The target is the C-type lysozyme inhibitor domain-containing protein of Salmonella enterica.

Target sequence: MKKILLALLLISSYSYADRYDNCNAQVYRDGKPVDKEFQVDVLDYKNRFELRQGSTFIGASPVLESTNRYNGNMKRITNEAEWRIDDNGTKTYSIEYYATKSTLKVTCK

Starting nanobody, numbered sequentially along the chain: QLQLVESGGGLVQAGGSMRLSCAASRNTGLYYMGWHRQAPGKQRELVAKISLAGIDYADSVKGRFTISRDNTKNTVYLQMNSLKVEDTAVYYCAARDYLGPEYYWGQGTQVTVSS

Predicted structure:
């Protein structure tokens, strides 16, 4: 009986994300905006993020690493792409692909 | 690799309706999805596009065609109503990556509208 209760407590600790609905998203190519602004929701797991529209999954970052110990800024850089969380009072989530000079920038308030 | 498979084409009389489907092999949430068509002797033209920012139609199909997307099935649809002989073409599903260089085409499905 007590083992079942302990297992339920452990299961309940697996999912903890801040959710920001209707954040403003813009795609840039070669530094120029392409397409209209649109809305996405962000699930912020501190060390990664997911993008959604309602219940529909759009995309996710890999696991990110802190850029310094004094703020919530996070990044992951590969040969092909860069993912970032920047928090300067306004949270920005971005994905940049180097080969196409394309960036998705999502700003939440 | 993203693969696109069209279905639903065929022969229909003018004034009729037809629904095209395009199934994608994986999640396309970060892709523009669309339909293009190519009539004999003409260049391929955009018919309808659906993206995270919304929907666009060619002027020639506005009010007659409807594009929709079901991301749970990774599928895009084109409902074609009030078909005209001029709509006769091979219809291609296309997907374009928002961020990367990838551009994918289906093999096409023939739509023939007889008078």
């Amino acid at each position: 009986m007590k083992k079942i209760l302990l297992a339920l407590l452990l299961i309940s600790s697996y999912s903890y994300a801040d959710r920001y609905d209707n954040c403003n998203a813009q795609v840039y190519r070669d530094g120029k905006p392409v397409d209209k602004e649109f809305q996405v929701d962000v699930l912020d797991y501190k060390n990664r993020f997911e993008l959604r529209q309602g219940s529909t999954f759009i995309g996710a970052s890999p696991v990110l690493e802190s850029t310094n110990r004094y703020n919530g800024n996070m990044k992951r850089i590969t040969n092909e792409a860069e993912w970032r969380i920047d928090d300067n009072g306004t949270k920005t989530y971005s994905i940049e692909y180097y080969a196409t000079k394309s960036t998705l920038k999502v700003t939440c308030k | 690799q993203l693969q696109l498979v069209e279905s639903g084409g065929g022969l229909v009389q003018a004034g009729g309706s037809m629904r095209l489907s395009c199934a994608a092999s994986r999640n396309t949430g970060l892709y523009y999805m669309g339909w293009h068509r190519q009539a004999p002797g003409k260049q391929r033209e955009l018919v309808a596009k659906i993206s995270l920012a919304g929907i666009d139609y060619a002027d020639s199909v506005k009010g007659r065609f409807t594009i929709s997307r079901d991301n749970t099935k990774n599928t895009v649809y084109l409902q074609m109503n009030s078909l005209k002989v001029e709509d006769t073409a091979v219809y291609y599903c296309a997907a374009r990556d928002y961020l990367g260089p990838e551009y994918y085409w289906g093999q096409g499905t023939q739509v023939t509208v007889s008078s």

All structures and binding effects described here are predicted by computation, and none has been measured in a laboratory.

The L99Y mutant, altered in the binder's CDR3, is a poorer predicted binder than the starting design. L99 rests against target I95, Y97, S102, T103 and L104, with backbone hydrogen bonds to target T100 and S102. With tyrosine there, the binder cannot be placed reliably. A site that suits a branched aliphatic side chain may have no room for a longer, rigid ring. The starting sequence remains the working design.

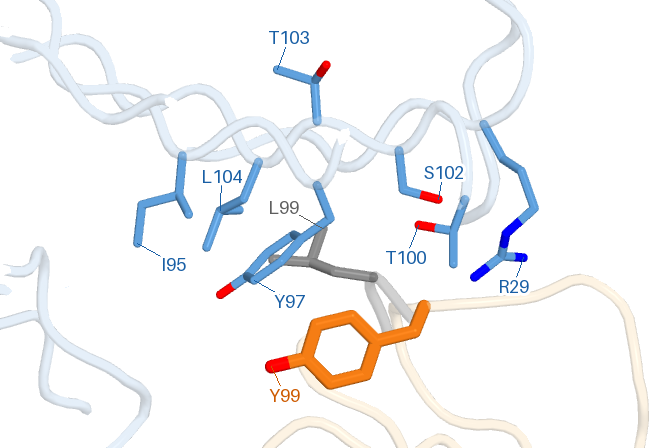
L99Y with target R29, I95, Y97, T100, S102, T103 and L104, showing the old side chain in gray, the new one in orange and target residues in blue. Only one of the repeated predictions is pictured each time, with dashes for its possible hydrogen bonds; the discussion ignores those that don't recur across predictions.

S51Q, in CDR2, brings a predicted loss. The serine only grazes target D35, and the glutamine mutant has no dependable binding geometry. So faint a contact does not explain the result, although the longer side chain may be hard to accommodate.

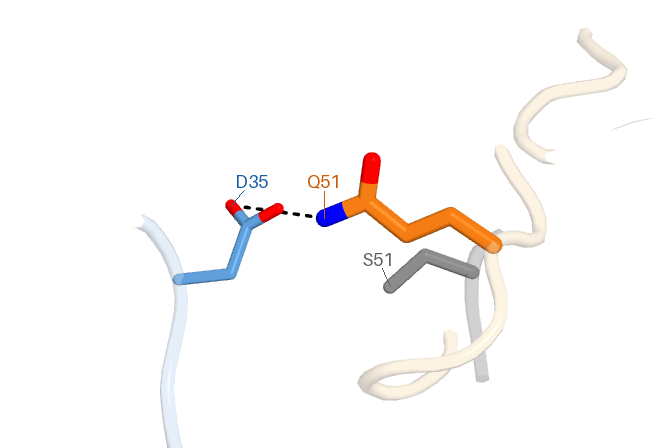
S51Q beside target D35.

G29A, in CDR1, leaves predicted affinity about the same. The glycine brushes target I58, whereas alanine brushes target T56 and F57. An added methyl group appears to fit without making any substantial contact, and the working design keeps its glycine.

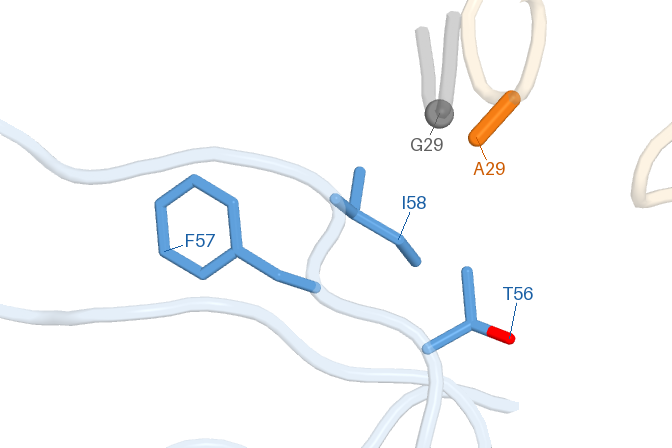
G29A with target T56, F57 and I58.

The CDR2 mutation L52T is expected to hurt binding. L52 lies against target F38 and I58, a hydrophobic patch well matched to leucine, and the mutant's position on the target is uncertain. Threonine is shorter and carries a hydroxyl group, so it probably covers this patch less well.

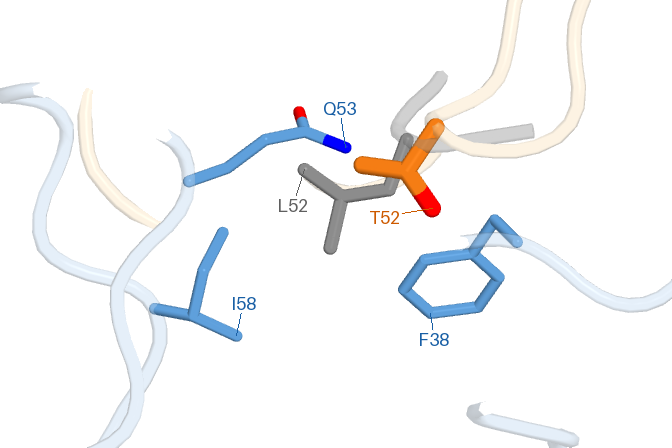
L52T with target F38, Q53 and I58.

G100L, in CDR3, makes no appreciable difference to predicted binding. Glycine skims target R29 and T100, while leucine settles against target Y97. Nonpolar contact with that ring seems to be worth little by itself, and the mutation is not kept.

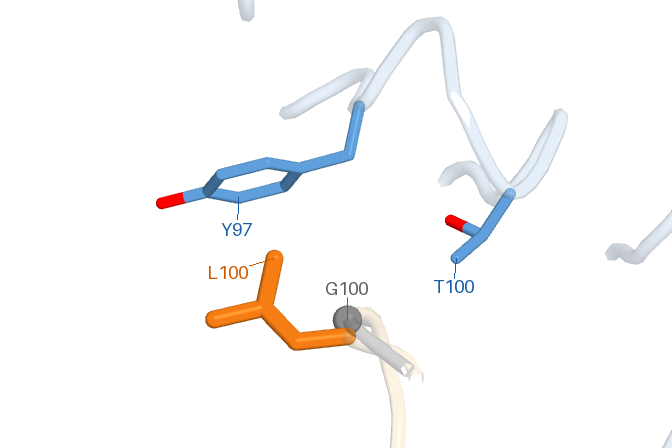
G100L beside target Y97 and T100.

Y98I, also in CDR3, gives a better predicted binder. The backbone hydrogen bond to target R29 survives, while the side chain changes partners from target V27 to target L104. Over in CDR1, binder N27 gains a hydrogen bond to the backbone of target F57. The compact aliphatic residue may fit the nonpolar surface better and let the whole binder sit more favorably. Y98I enters the working design.

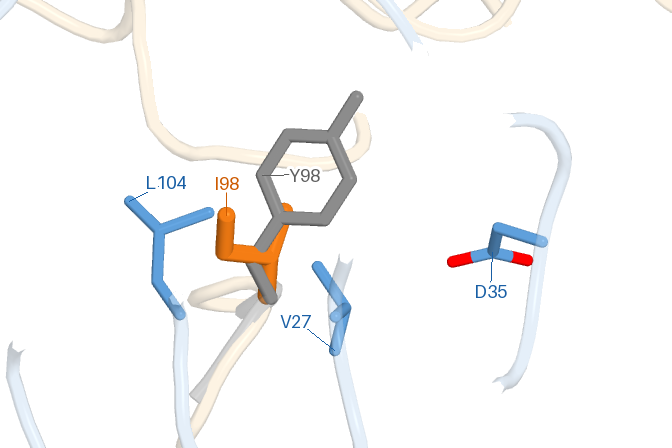
Y98I with target V27, D35 and L104.

Predicted affinity is lower with R96S in CDR3. Binder R96 lies near target R29, an apparently unfavorable pairing of positive charges, and serine makes no lasting contact with the target. Relief of that repulsion might be expected to help, so the contacts do not account for the loss. The arginine may instead support the shape of its own loop.

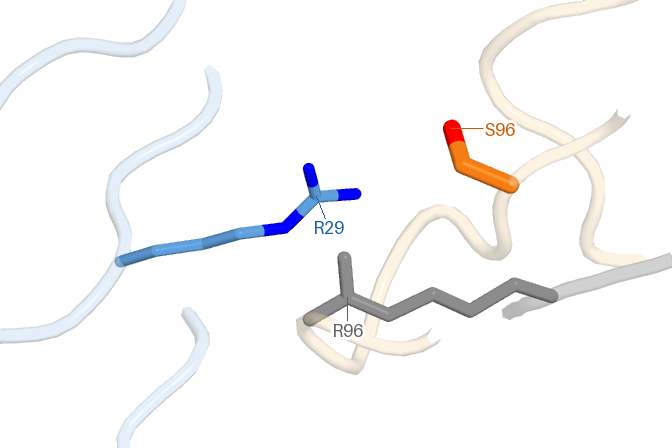
R96S near target R29.

G29W, in CDR1, causes a large predicted loss. Glycine makes only glancing contact with target I58, and with tryptophan no reliable complex emerges. Since alanine is tolerated here, the likely difficulty is the bulk of the indole ring more than a strict need for glycine.

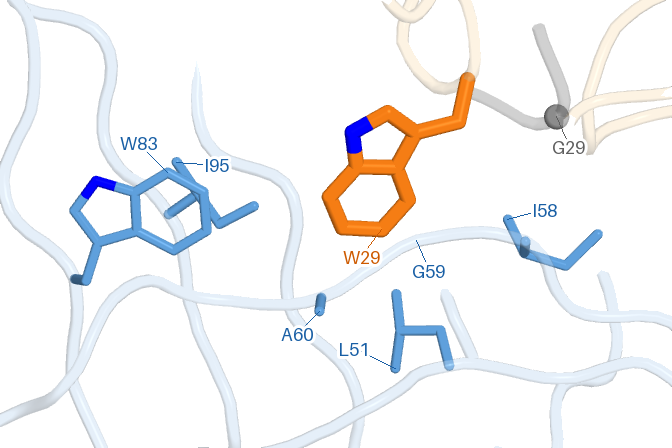
G29W with target L51, I58, G59, A60, W83 and I95.

The G29F mutant is a far poorer predicted binder than the working design. The light touch on target I58 again gives way to an uncertain binding arrangement. The aromatic substitutions together suggest that space is tight at this position, even though a hydrophobic target residue lies within reach.

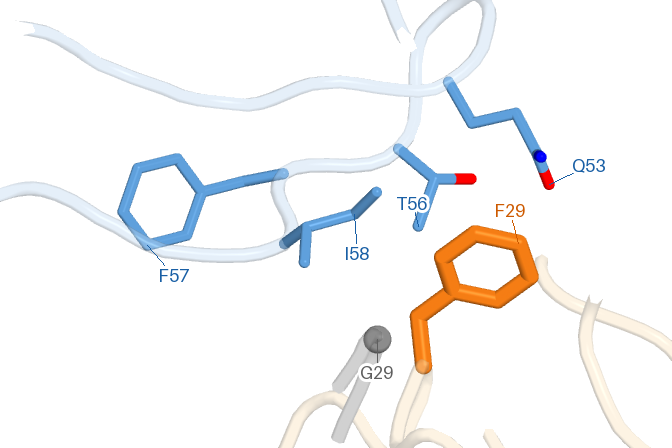
G29F with target Q53, T56, F57 and I58.

G100R, in CDR3, produces a large predicted gain. Where glycine scarcely reaches target T100, arginine forms a salt bridge with target E80 and lies against target Y97, while binder L99 gives up its own contact with that ring. Leucine at position 100 reaches the same tyrosine without benefit, which points to the charged, hydrogen-bonding end of arginine as the useful feature. The working design now carries Y98I+G100R.

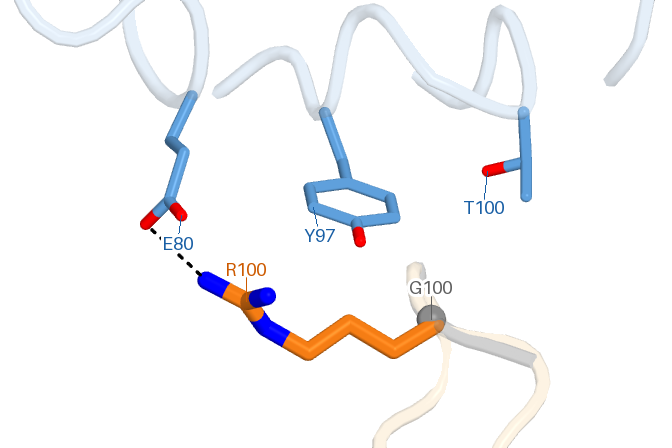
G100R with target E80, Y97 and T100.

With L52D in CDR2, predicted affinity is much lower. The leucine that covers target F38 and I58 becomes a short, charged residue, and the binder no longer has a well-defined placement. A carboxylate is costly to strip of water, and these nonpolar side chains presumably offer nothing in return.

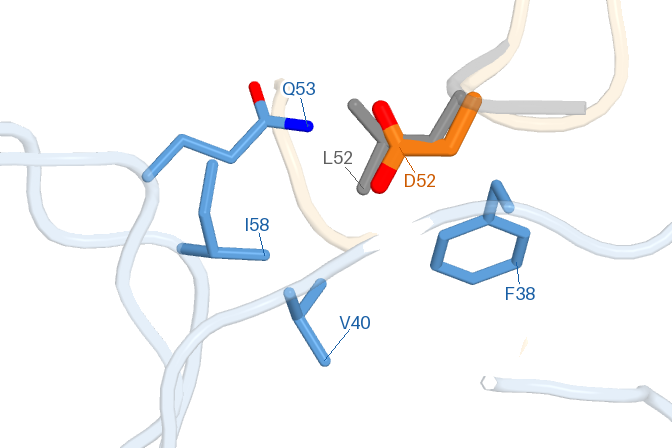
L52D, laid onto the earlier design's pose, with target F38, V40, Q53 and I58.

L52Y is expected to hurt binding severely. Tyrosine still meets target F38 but loses target I58. Other contacts lapse as well, between binder L30 and target L51 and between binder A53 and target D35. The long, flat side chain seems to fit the patch badly enough to unsettle its neighbors, so shape probably matters here along with hydrophobicity.

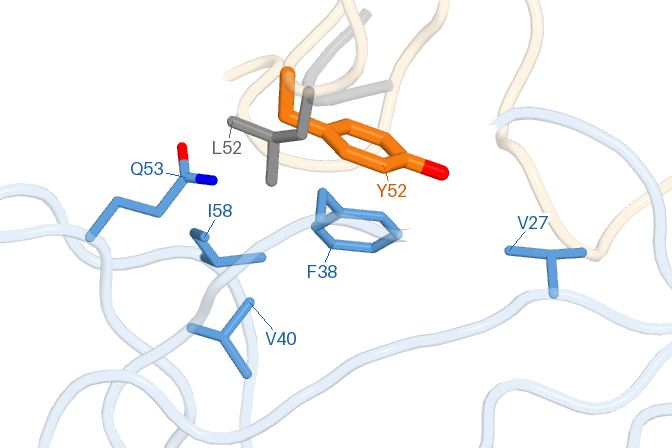
L52Y with target V27, F38, V40, Q53 and I58.

At the adjacent CDR2 position, A53Q yields a far poorer predicted binder. Alanine nestles against target D35, K36 and F38, and glutamine retains only K36 and F38. Binder Y32 also loses its packing against target D35, while binder N71 picks up a contact with target T56. This pattern suggests that the larger residue pushes the binder away from the target loop carrying D35.

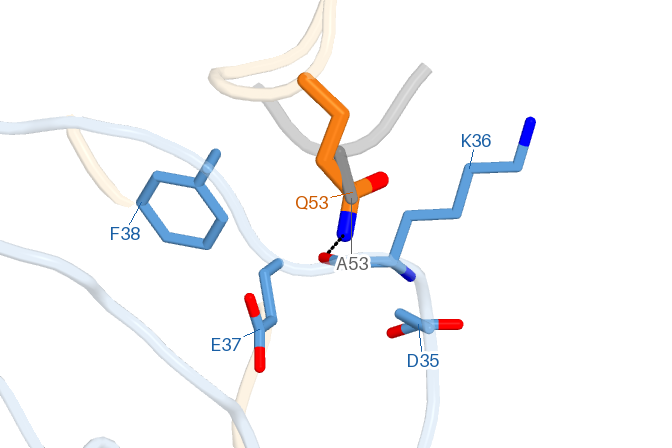
A53Q with target D35, K36, E37 and F38.

I98D, in CDR3, leads to a large predicted loss. The isoleucine leans on target L104 and has a backbone hydrogen bond to target R29, whereas the aspartate mutant cannot be positioned with confidence. Although an acid might seem a natural partner for that arginine, the side chain at position 98 appears to need nonpolar character, which both tyrosine and isoleucine supply.

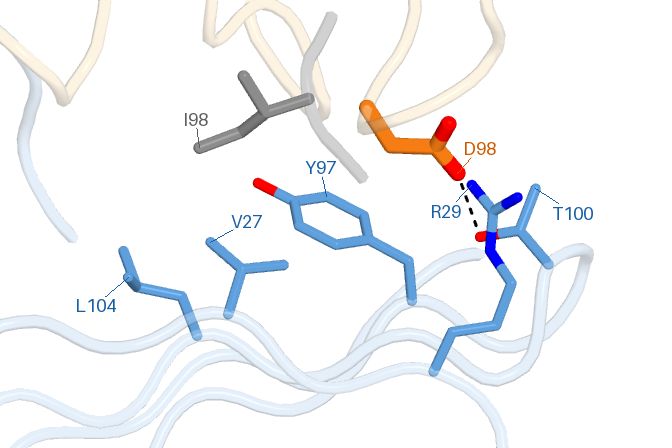
I98D with target V27, R29, Y97, T100 and L104.

Predicted affinity is far lower for N27V, in CDR1. The asparagine both rests on target F57 and hydrogen-bonds to its backbone, and with valine the modelled complex becomes unreliable. A valine side chain cannot make that bond, which is a plausible cause, though branching close to the backbone could also disturb the loop.

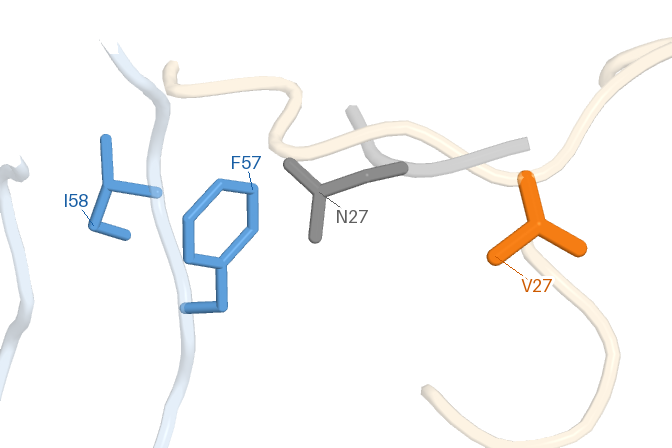
N27V beside target F57 and I58.

The CDR3 mutant R100L is a much poorer predicted binder. Leucine stays against target Y97, and binder L99 regains contact with that ring, but the salt bridge to target E80 is gone. Binder L30 also parts from target L51, and binder A53 from target D35. As with G100L, covering the tyrosine appears to be no substitute for the polar chemistry of arginine.

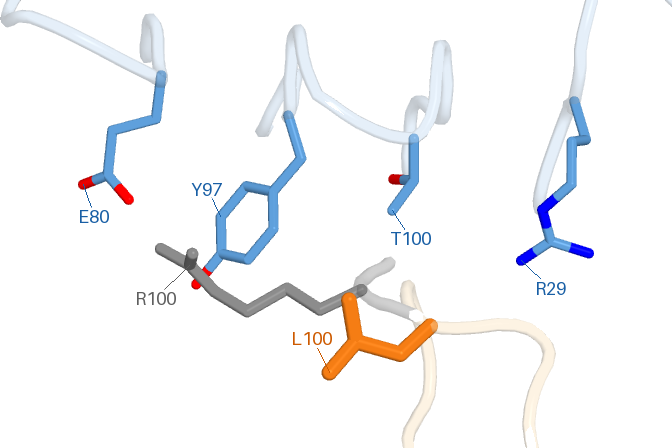
R100L with target R29, E80, Y97 and T100.

L52I, in CDR2, is roughly neutral for predicted binding. Isoleucine preserves the contacts with target F38 and I58 and adds target Q53, while binder L30 loses target L51 and binder I98 loses target L104. Of the replacements tried at position 52, only this aliphatic residue of the same size is tolerated. Leucine stays in the working design.

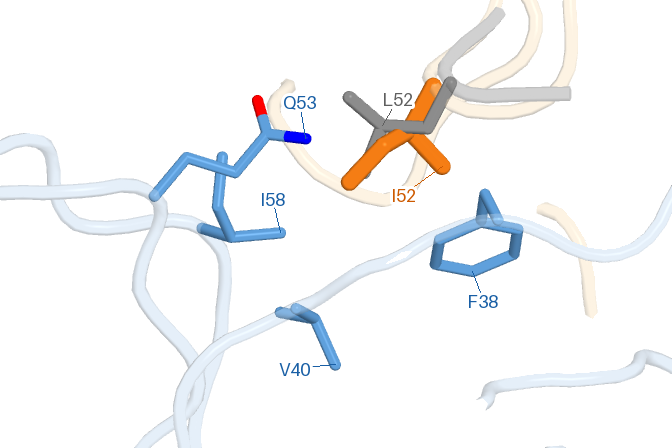
L52I with target F38, V40, Q53 and I58.

D97H, in CDR3, is expected to help binding. Neither aspartate nor histidine makes persistent contact with the target, so direct contacts do not explain the gain. Removing the negative charge might alter the loop's preferred shape or its electrostatic surroundings, but this is conjecture. D97H joins the working design.

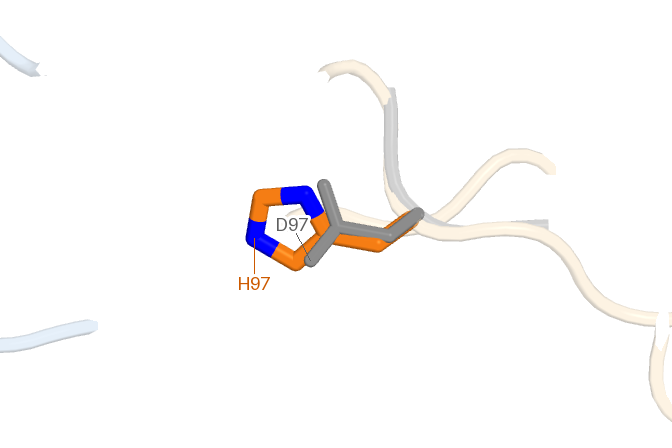
D97H, with no target residue close enough to be drawn.

The best design of the series carries D97H+Y98I+G100R. It is a far better predicted binder than the starting nanobody, and its interface is modelled with confidence.

Final sequence: QLQLVESGGGLVQAGGSMRLSCAASRNTGLYYMGWHRQAPGKQRELVAKISLAGIDYADSVKGRFTISRDNTKNTVYLQMNSLKVEDTAVYYCAARHILRPEYYWGQGTQVTVSS

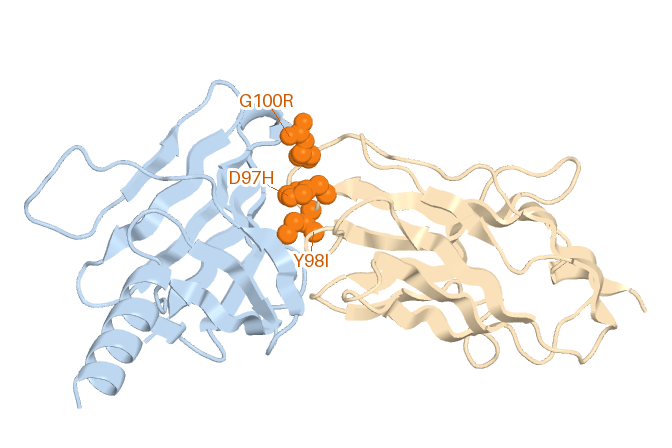
The whole final complex, with the target in pale blue, the binder in pale orange and the side chains changed by D97H+Y98I+G100R as orange spheres.

Against this target, the predictions favor medium-sized aliphatic side chains on the nonpolar parts of the strands. In CDR3, that means isoleucine at 98 against target L104, and leucine at 99 against target I95, Y97 and L104, with backbone hydrogen bonds to target R29 and T100. In CDR2, it means leucine or isoleucine at 52 over target F38 and I58. Binder L30 and P101 add packing, and binder Y32 hydrogen-bonds to target D35, though no mutant tests these positions.

The predictions also favor specific polar residues around this packing. Binder position 27 suits an asparagine that can bond to the backbone of target F57, and position 100 suits arginine. That arginine pairs with target E80 when introduced, but in the final model it rests on and hydrogen-bonds to target Y97 without the salt bridge, so its exact partner is uncertain. Arginine is preferred to serine at binder 96, and histidine to aspartate at 97, for reasons the contacts do not reveal.

Small residues are favored at binder positions 29, 51 and 53, where larger ones probably crowd the interface. The changes predicted to weaken binding, and so best avoided, are aromatic rings at 29, 52 or 99, glutamine at 51 or 53, threonine or aspartate at 52, aspartate at 98, and purely nonpolar replacements for the binder's N27 or R100.